Mutating a nanobody against the macro domain protein XCC3184

The surface covered by this nanobody lay across strands, helices and loops of XCC3184, a macro domain-containing protein from Xanthomonas campestris pv. campestris. It combined a hydrophobic patch of isoleucine, leucine and methionine with a more polar region bearing arginine, aspartate and histidine. Every structure and binding outcome here was computed, not measured.

Target sequence: MRIEVWQGDITQLDVDVIVNAANESLLGGGGVDGAIHRAAGPRLLEACEALPEVRPGVRCPTGEIRITDGFDLKARHIFHTVGPVWRDGKHNEPEQLANCYWQSLKLAEQMMLHSIAFPAISCGIYGYPLYQAARIAVTETRDWQRSHKVPKHIVLVAYNEATYKAYHQALATQETAAA

Starting nanobody: AVQLQASGGGFVQPGGSLRLSCAASGFTSRNSPWNWFRQAPGKEREFVSEINYDGGYTYYADSVKGRFTISRDNSKNTVYLQMNSLRAEDTATYYCAKFDLGGGGTRPELYWGQGTQVTVSS

Co-folded model of the target and the binder:
Amino acid sequence: MRIEVWQGDITQLDVDVIVNAANESLLGGGGVDGAIHRAAGPRLLEACEALPEVRPGVRCPTGEIRITDGFDLKARHIFHTVGPVWRDGKHNEPEQLANCYWQSLKLAEQMMLHSIAFPAISCGIYGYPLYQAARIAVTETRDWQRSHKVPKHIVLVAYNEATYKAYHQALATQETAAA
Amino acid sequence: AVQLQASGGGFVQPGGSLRLSCAASGFTSRNSPWNWFRQAPGKEREFVSEINYDGGYTYYADSVKGRFTISRDNSKNTVYLQMNSLRAEDTATYYCAKFDLGGGGTRPELYWGQGTQVTVSS
């Protein structure tokens, strides 16, 4: 059972599943979403286009997950999740972000996927304050592993040094605050 | 009702080969991933191999890479595991499993066969 903070490119990881910080259309975008689509190849967009819309322009509502194959990635699967757009933290953004982690971990357990890698969901153009998002990521993943056997290996991927430090700070704070 | 029936297990000497097969019935979609898992007595069930819905991508646990080959025949709704260069540590019950990704992955389930015994000993 372990949570690893790793600085690097999530598309290169050899894990059972990587999480994509997607938008509600699931048809690609910038940032990690764009990088995942480029690394997985064009069949990923085809698979996403085939997913049903729950309403016009929305294949995956905020806080929900959709699954595709990993295609050209080393990872076997991709969990596409949509984090909240940050406003002021009083529009249910913390709960929605926590749901992205919790639902991904629950799905990984149901599918017996032993390793999962998360990007810093909502921390790019969606504007979630980095240290607050890092605390949620660490809280949800640590709480999951305390009560569940799967996944045994969770990777919190830091695209840059600021994110790497934010994850490590959150881990240290959780150790002193844990009951 | 969804059913998965694995077969092809048996007793074999080290260095030998076996071919497992698993046929599915009762699934509404034939285009979903297949998995093989194994479980030795007193150990946790472990991943062995996966093949994606059209066979274009295959995955293997490190312990079996280069020795085992997964394949599928969609016309027979069947997955196979060719096991070569078998070792004593490959002794286990082998389970086939098939994902049902449910409505674009909203309620996935992993369905299990009953397993077939593979024993590798002198």

Numbering runs sequentially along each chain, without an antibody scheme. At the start, the binder's CDR2 faced target R43, F71, D72, R76 and H77, while CDR3 reached R66, H77 and the hydrophobic I67, L107, M111 and M112. Framework residues met target R76, M112 and K152. Each mutant was compared with the parent sequence, meaning the best design up to that point, and all mutations were in the binder.

1. D54W and Y57W placed two tryptophans in CDR2, where D54 had formed a salt bridge with target R43, and Y57 had rested against target F71 and D72, hydrogen bonding to the latter. Predicted affinity was much lower. The mutant could not be placed reliably on the target, so its contacts were unknown. Losing a charge pair while adding two bulky rings may have been too much for this loop.

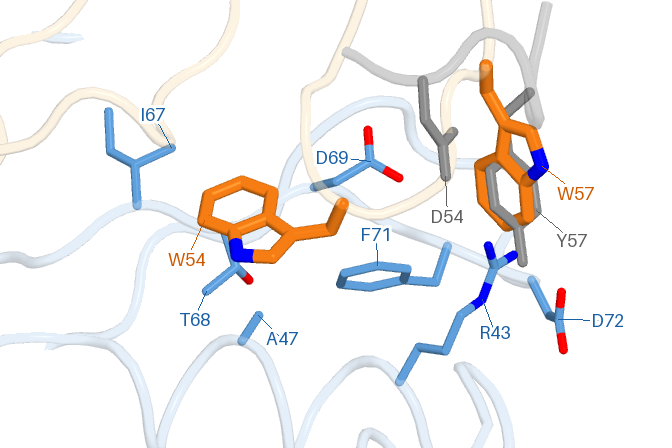
D54W and Y57W near target R43, D69, F71 and D72, with old side chains in gray, new ones in orange and target residues in blue. The close-ups each come from a single predicted structure, whose polar contacts are dashed; the text follows the consensus of the predictions, so the two can differ.

2. Y53Q and Y57H replaced two CDR2 tyrosines, the first hydrogen bonded to target R43 and the second in contact with target F71 and D72. This mutant was predicted to bind far more weakly. No dependable model of the complex emerged. The shorter side chains may have failed to reach the tyrosines' partners, although neither mutation was tested alone.

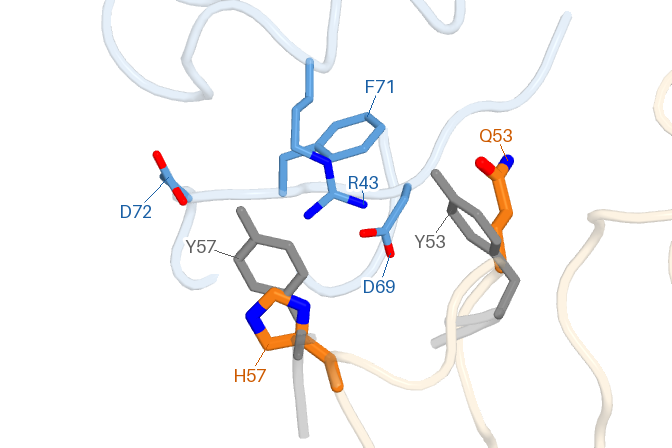
Y53Q and Y57H beside target R43, D69, F71 and D72.

3. T106G removed a CDR3 side chain that had leaned on target R66. The mutation was predicted to be neutral and was not kept. The glycine backbone hydrogen bonded to R66, and several contacts shifted elsewhere. A main-chain bond may have made up for the lost packing, suggesting that the threonine side chain was dispensable.

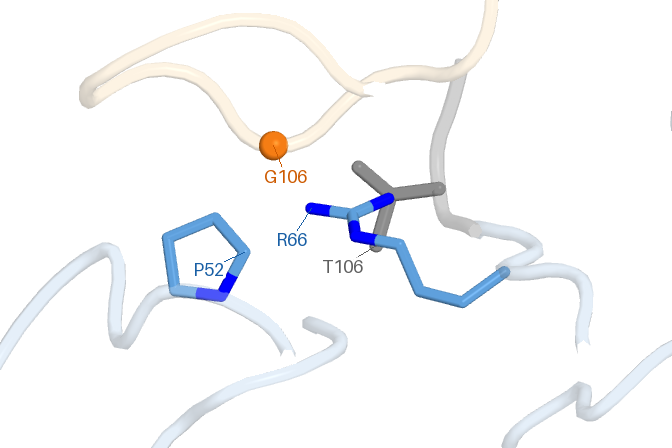
T106G near target P52 and R66, with the old binder superimposed on the new pose.

4. P33Y enlarged a CDR1 residue that had only grazed target D69 and H77, while Y57E replaced the ring lying against target F71 and D72. The modelled interaction got much weaker. There was no trustworthy pose to inspect. Glutamate might have been repelled by target D69 and D72, but the effect of replacing the proline could not be separated out.

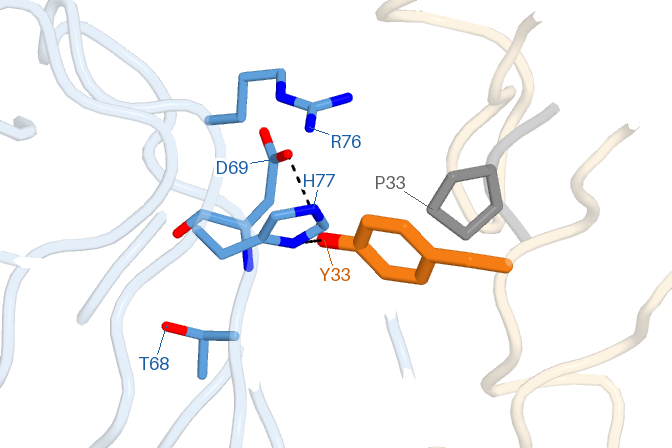
P33Y beside target T68, D69, R76 and H77.

5. Y57K exchanged the tyrosine at target F71 and D72 for lysine, and L110V shortened a CDR3 side chain touching target M112. Predicted affinity was higher, and this mutant became the parent sequence. K57 hydrogen bonded to the backbone of target F71 and L73, V110 settled against target Q110 and M111, and binder R45 picked up M112. Lysine's flexible chain ends in an amine well suited to a loop's exposed carbonyls, a plausible source of the gain, though this pair alone could not establish it.

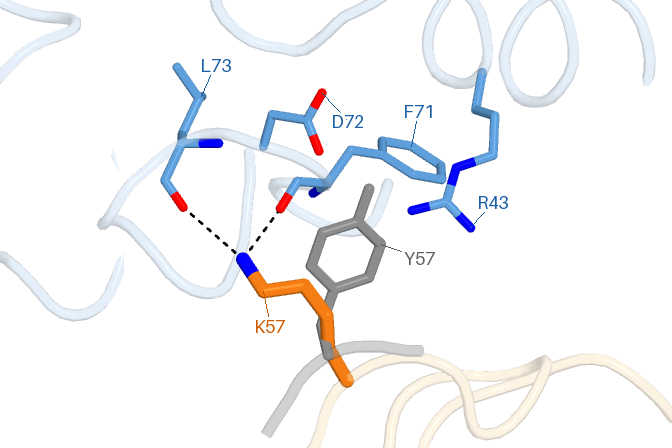
Y57K with target R43, F71, D72 and L73.

6. Y53R and F99Q removed two aromatic rings. In the new parent sequence, Y53 lay against target D69 and F71, and F99 in CDR3 against target H77 and M111. The pair was predicted to be strongly deleterious. R53 made only glancing contacts, Q99 kept M111 but lost H77, and the salt bridge from binder D54 to target R43 disappeared. Positive charge near R43 and lost aromatic packing probably outweighed a new salt bridge between binder R107 and target E64.

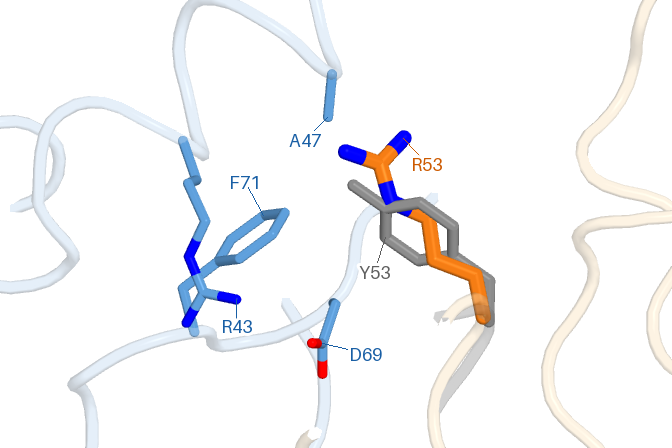
Y53R near target R43, A47, D69 and F71.

7. F99S took the ring away from target H77 and M111, and G102L added a side chain where CDR3 had just brushed target P52. The mutant was predicted to bind more weakly. L102 made firmer contact with P52, but S99 scarcely reached M111 and no longer met H77. Extra packing on the target loop apparently could not repay the hydrophobic surface lost at position 99.

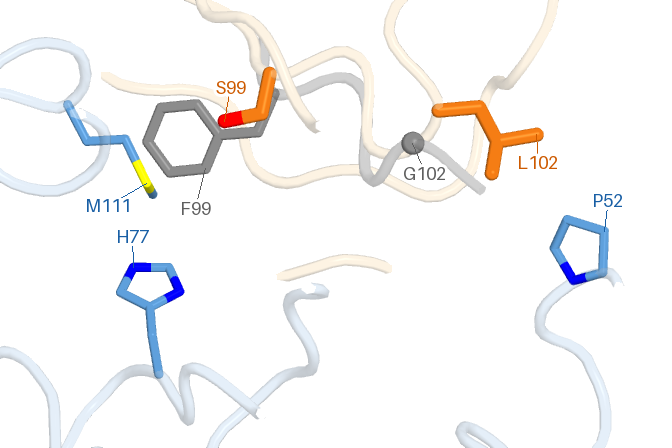
F99S and G102L with target P52, H77 and M111.

8. G103W and P108Y put large aromatics into CDR3, where G103 had skimmed target P52 and R66 and P108 had sat on target I67 and L107. The modelled interaction got weaker. W103 found no consistent partner. Y108 kept the proline's contacts and added target M111, but packing was lost elsewhere, including that of binder F99 on target H77. Glycine and proline both shape a backbone, so replacing them may have disturbed the loop's fit.

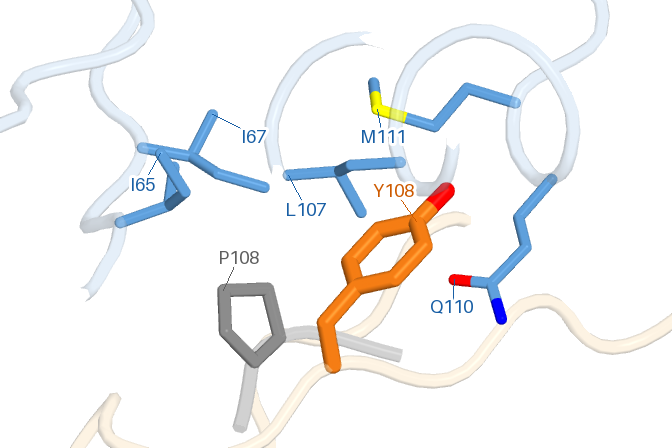
P108Y among target I65, I67, L107, Q110 and M111.

9. K57Y restored the starting tyrosine in place of the lysine bonded to the backbone of target F71 and L73. Predicted affinity was lower. Y57 again touched F71 and hydrogen bonded to target D72, while binder E44 lost its salt bridge to target K152. Because V110 stayed, this comparison isolated position 57 and favored lysine, plausibly for its backbone hydrogen bonds and its positive charge beside an acidic stretch.

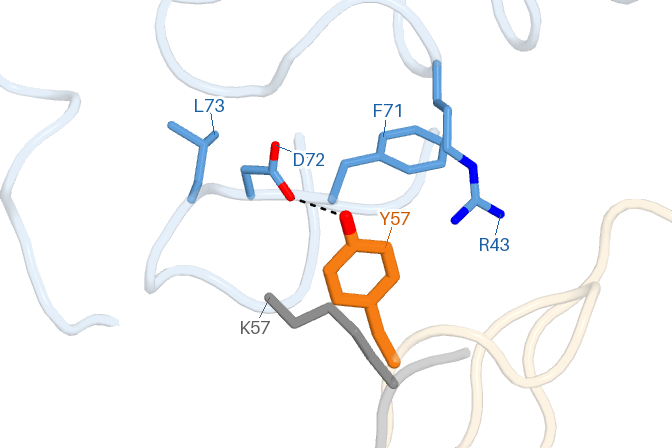
K57Y with target R43, F71, D72 and L73.

10. Y59E replaced a CDR2 ring lying against target R76, and V110M lengthened the residue touching target Q110 and M111. Together they were predicted to be highly deleterious. Both new side chains kept the same partners, yet binder F47 came away from target R76, binder F99 from target H77, and binder E44 from target K152. E59 formed no salt bridge with R76. An aromatic face may suit that arginine better than another acid, though the methionine could also have shifted the binder.

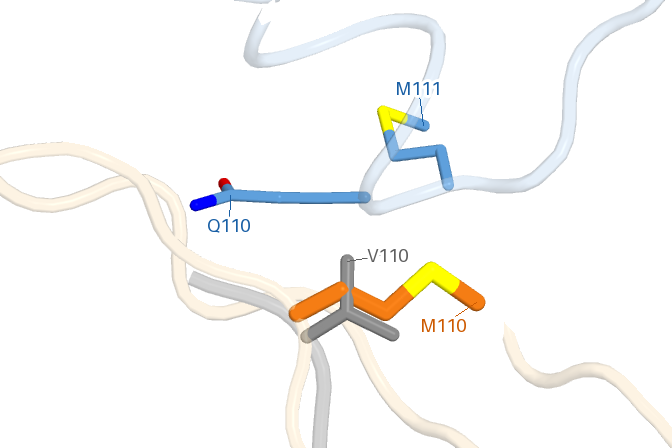
V110M against target Q110 and M111.

11. L101W enlarged a CDR3 residue in marginal contact with target I67. Predicted affinity was about the same, and the parent sequence was retained. W101 spread over target I67, T68 and D69, and binder K57 gained a salt bridge to D69, but binder D54 lost its bridge to target R43. The gains and losses may have cancelled, illustrating that a larger footprint need not improve a design.

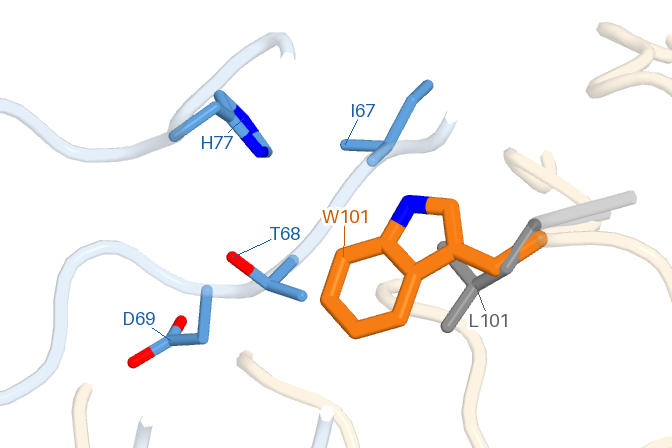
L101W alongside target I67, T68, D69 and H77.

12. Y53S trimmed the ring resting on target D69 and F71, and T106L changed a residue that by then had no stable target contact. The mutant was predicted to bind more tightly and became the parent sequence. S53 hydrogen bonded to D69 through both its backbone and its hydroxyl, whereas L106 only grazed target R66. A small donor fitting closely against the aspartate seemed the likelier explanation, but neither mutation was isolated.

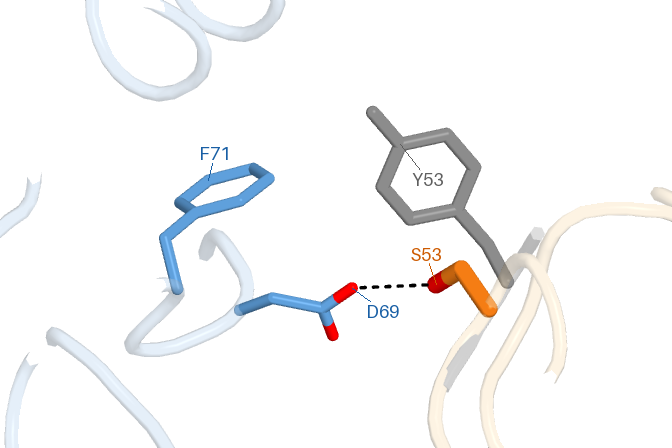
Y53S beside target D69 and F71.

13. G102W put tryptophan at a CDR3 position that had lightly touched target L51. The modelled interaction was essentially unchanged, so glycine stayed. W102 lay against target L51 and P52, while binder R107 came near the like-charged target K106. This loop seemed to accommodate bulk without rewarding it, which pointed toward F99S as the costlier mutation in mutant 7.

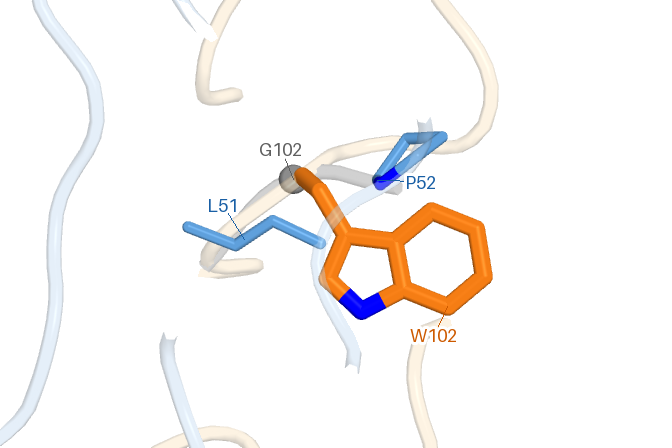
G102W next to target L51 and P52.

14. E50Q neutralized a CDR2 glutamate that had formed a salt bridge with target R76 and a hydrogen bond with H77. It came with G105Q, at a CDR3 glycine just within reach of target V54 and R66. The combination was predicted to be deleterious. Q50 hydrogen bonded to both R76 and H77, and Q105 merely brushed target P52. Since an amide preserves glutamate's shape but not its charge, the missing salt bridge was the probable cost, although G105Q may have contributed.

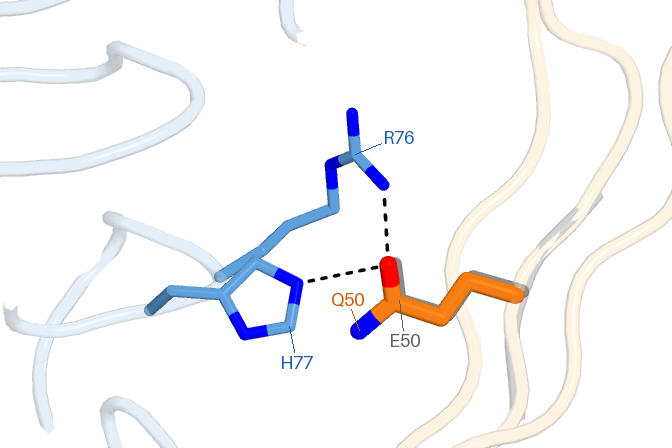
E50Q facing target R76 and H77.

15. F99M swapped the ring on target H77 and M111 for a flexible hydrophobic chain, and G105W enlarged the glycine near target V54 and R66. Predicted affinity fell. M99 touched target I67 and M111 but not H77, and binder P108 lost target L107. W105 covered target L51 and P52, and its backbone bonded to R66. As with glutamine and serine at 99, the loss accompanied a missing H77 contact, though each case carried a second mutation.

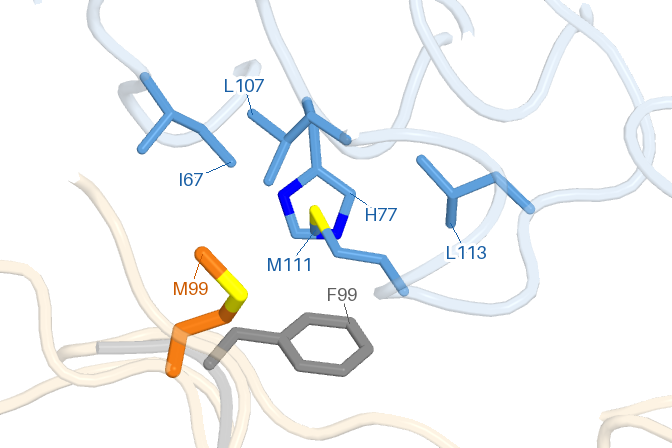
F99M among target I67, H77, L107, M111 and L113.

16. P33F replaced the CDR1 proline, which in this parent sequence rested on target H77. The change was predicted to be neutral and was not carried forward. F33 contacted target T68, D69 and H77, but binder S53 lost its hydrogen bonds to D69, and binder K57 its bond to target L73. New packing and a bond from binder N52 to D69 appeared to offset those losses. Tolerance of a ring here cast more suspicion on Y57E in mutant 4.

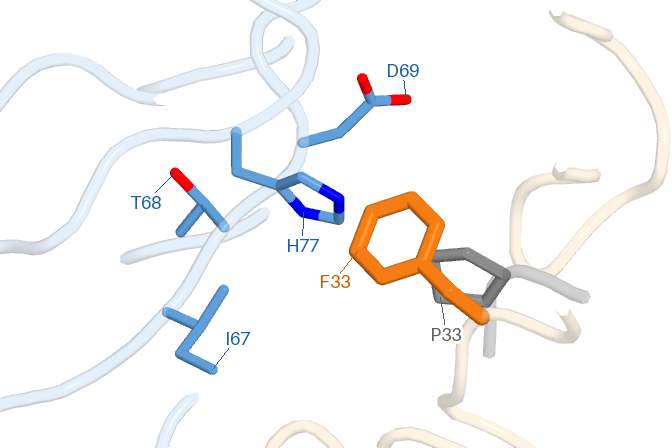
P33F near target I67, T68, D69 and H77.

17. L101S put a small polar residue in place of a leucine that now lay against target I67. The modelled interaction got stronger, and the mutant became the parent sequence. S101 still touched I67, and nothing changed elsewhere, so the contacts did not explain the gain.

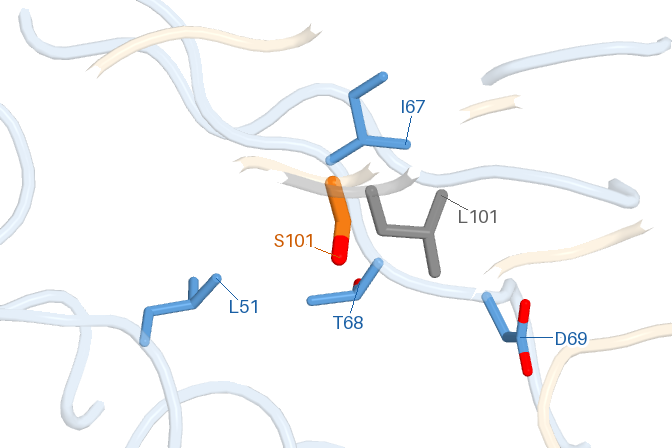
L101S with target L51, I67, T68 and D69.

18. F99Y added a hydroxyl to the ring contacting target H77 and M111. This mutant was predicted to bind more weakly. Y99 kept both partners and gained target I67, but binder S101 lost I67, binder N52 lost target D69, and binder P108 lost target L107. Reaching H77 was therefore not sufficient. The site seemed to fit phenylalanine closely, with even a hydroxyl perhaps displacing its neighbors.

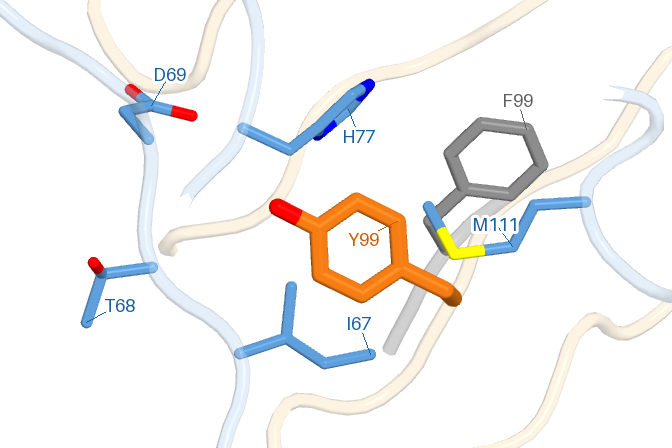
F99Y among target I67, T68, D69, H77 and M111.

19. N52H enlarged a CDR2 residue lying against target D69, and G102F replaced the glycine that faintly touched target P52. Predicted affinity was lower. H52 contacted target D69 and G70 and bonded to the backbone of R76, while F102 met P52. Despite new hydrogen bonds elsewhere, binder E50 lost its packing against target R76. Since tryptophan had been tolerated at 102, crowding by the histidine was the more likely cause, though unproven.

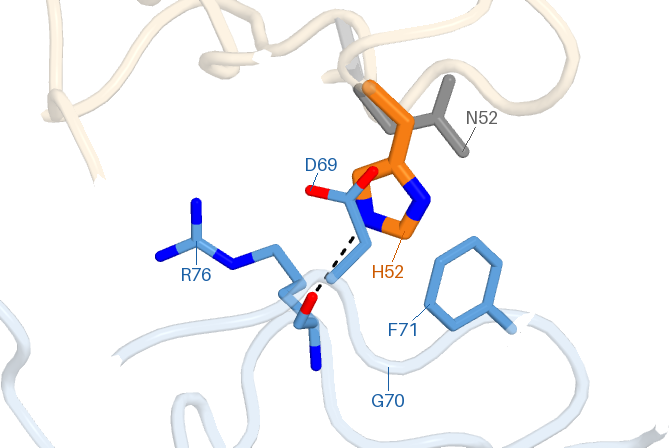
N52H beside target D69, G70, F71 and R76.

The best design overall was mutant 17, which carried Y53S, Y57K, L101S, T106L and L110V. It was predicted to bind far more tightly than the starting nanobody, and its interface was modelled with confidence.

Final nanobody: AVQLQASGGGFVQPGGSLRLSCAASGFTSRNSPWNWFRQAPGKEREFVSEINSDGGKTYYADSVKGRFTISRDNSKNTVYLQMNSLRAEDTATYYCAKFDSGGGGLRPEVYWGQGTQVTVSS

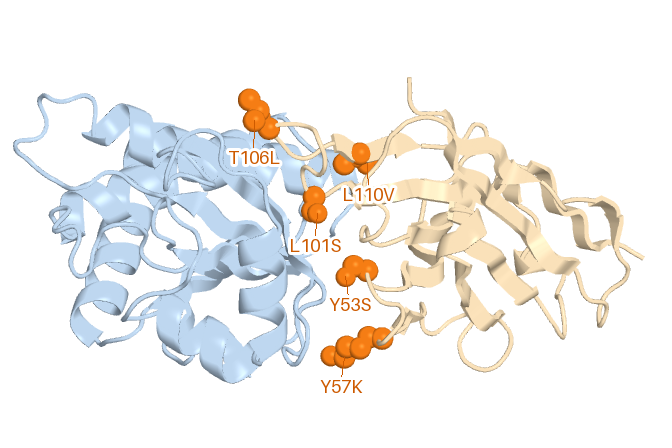
The whole final complex, with the target in pale blue, the binder in pale orange and the side chains that differ from the start as orange spheres.

On the polar part of this target, the predictions favored hydrogen bond donors and well-placed charges in CDR2. Lysine at binder position 57, bonded to the backbone of target F71 and L73, had direct support. Paired mutations gave less certain support for serine at 53 facing target D69, aspartate at 54 facing target R43, and a compact asparagine at 52. Target R76 appeared best served by binder E50 together with the rings of F47 and Y59.

On the hydrophobic part, the predictions favored phenylalanine at 99 against target H77 and M111, and a small serine at 101 beside target I67. The best design also placed P108 on target I65, I67 and L107, V110 on target Q110 and M111, L106 by target V54 and R66, and framework F37, R45 and W112 around target M112, though their separate contributions were not established. The models argued against replacing F99, removing the charge at 50, or placing acids at 57 and 59 or arginine at 53. Large aromatics at 33, 101 and 102 added contacts without raising predicted affinity.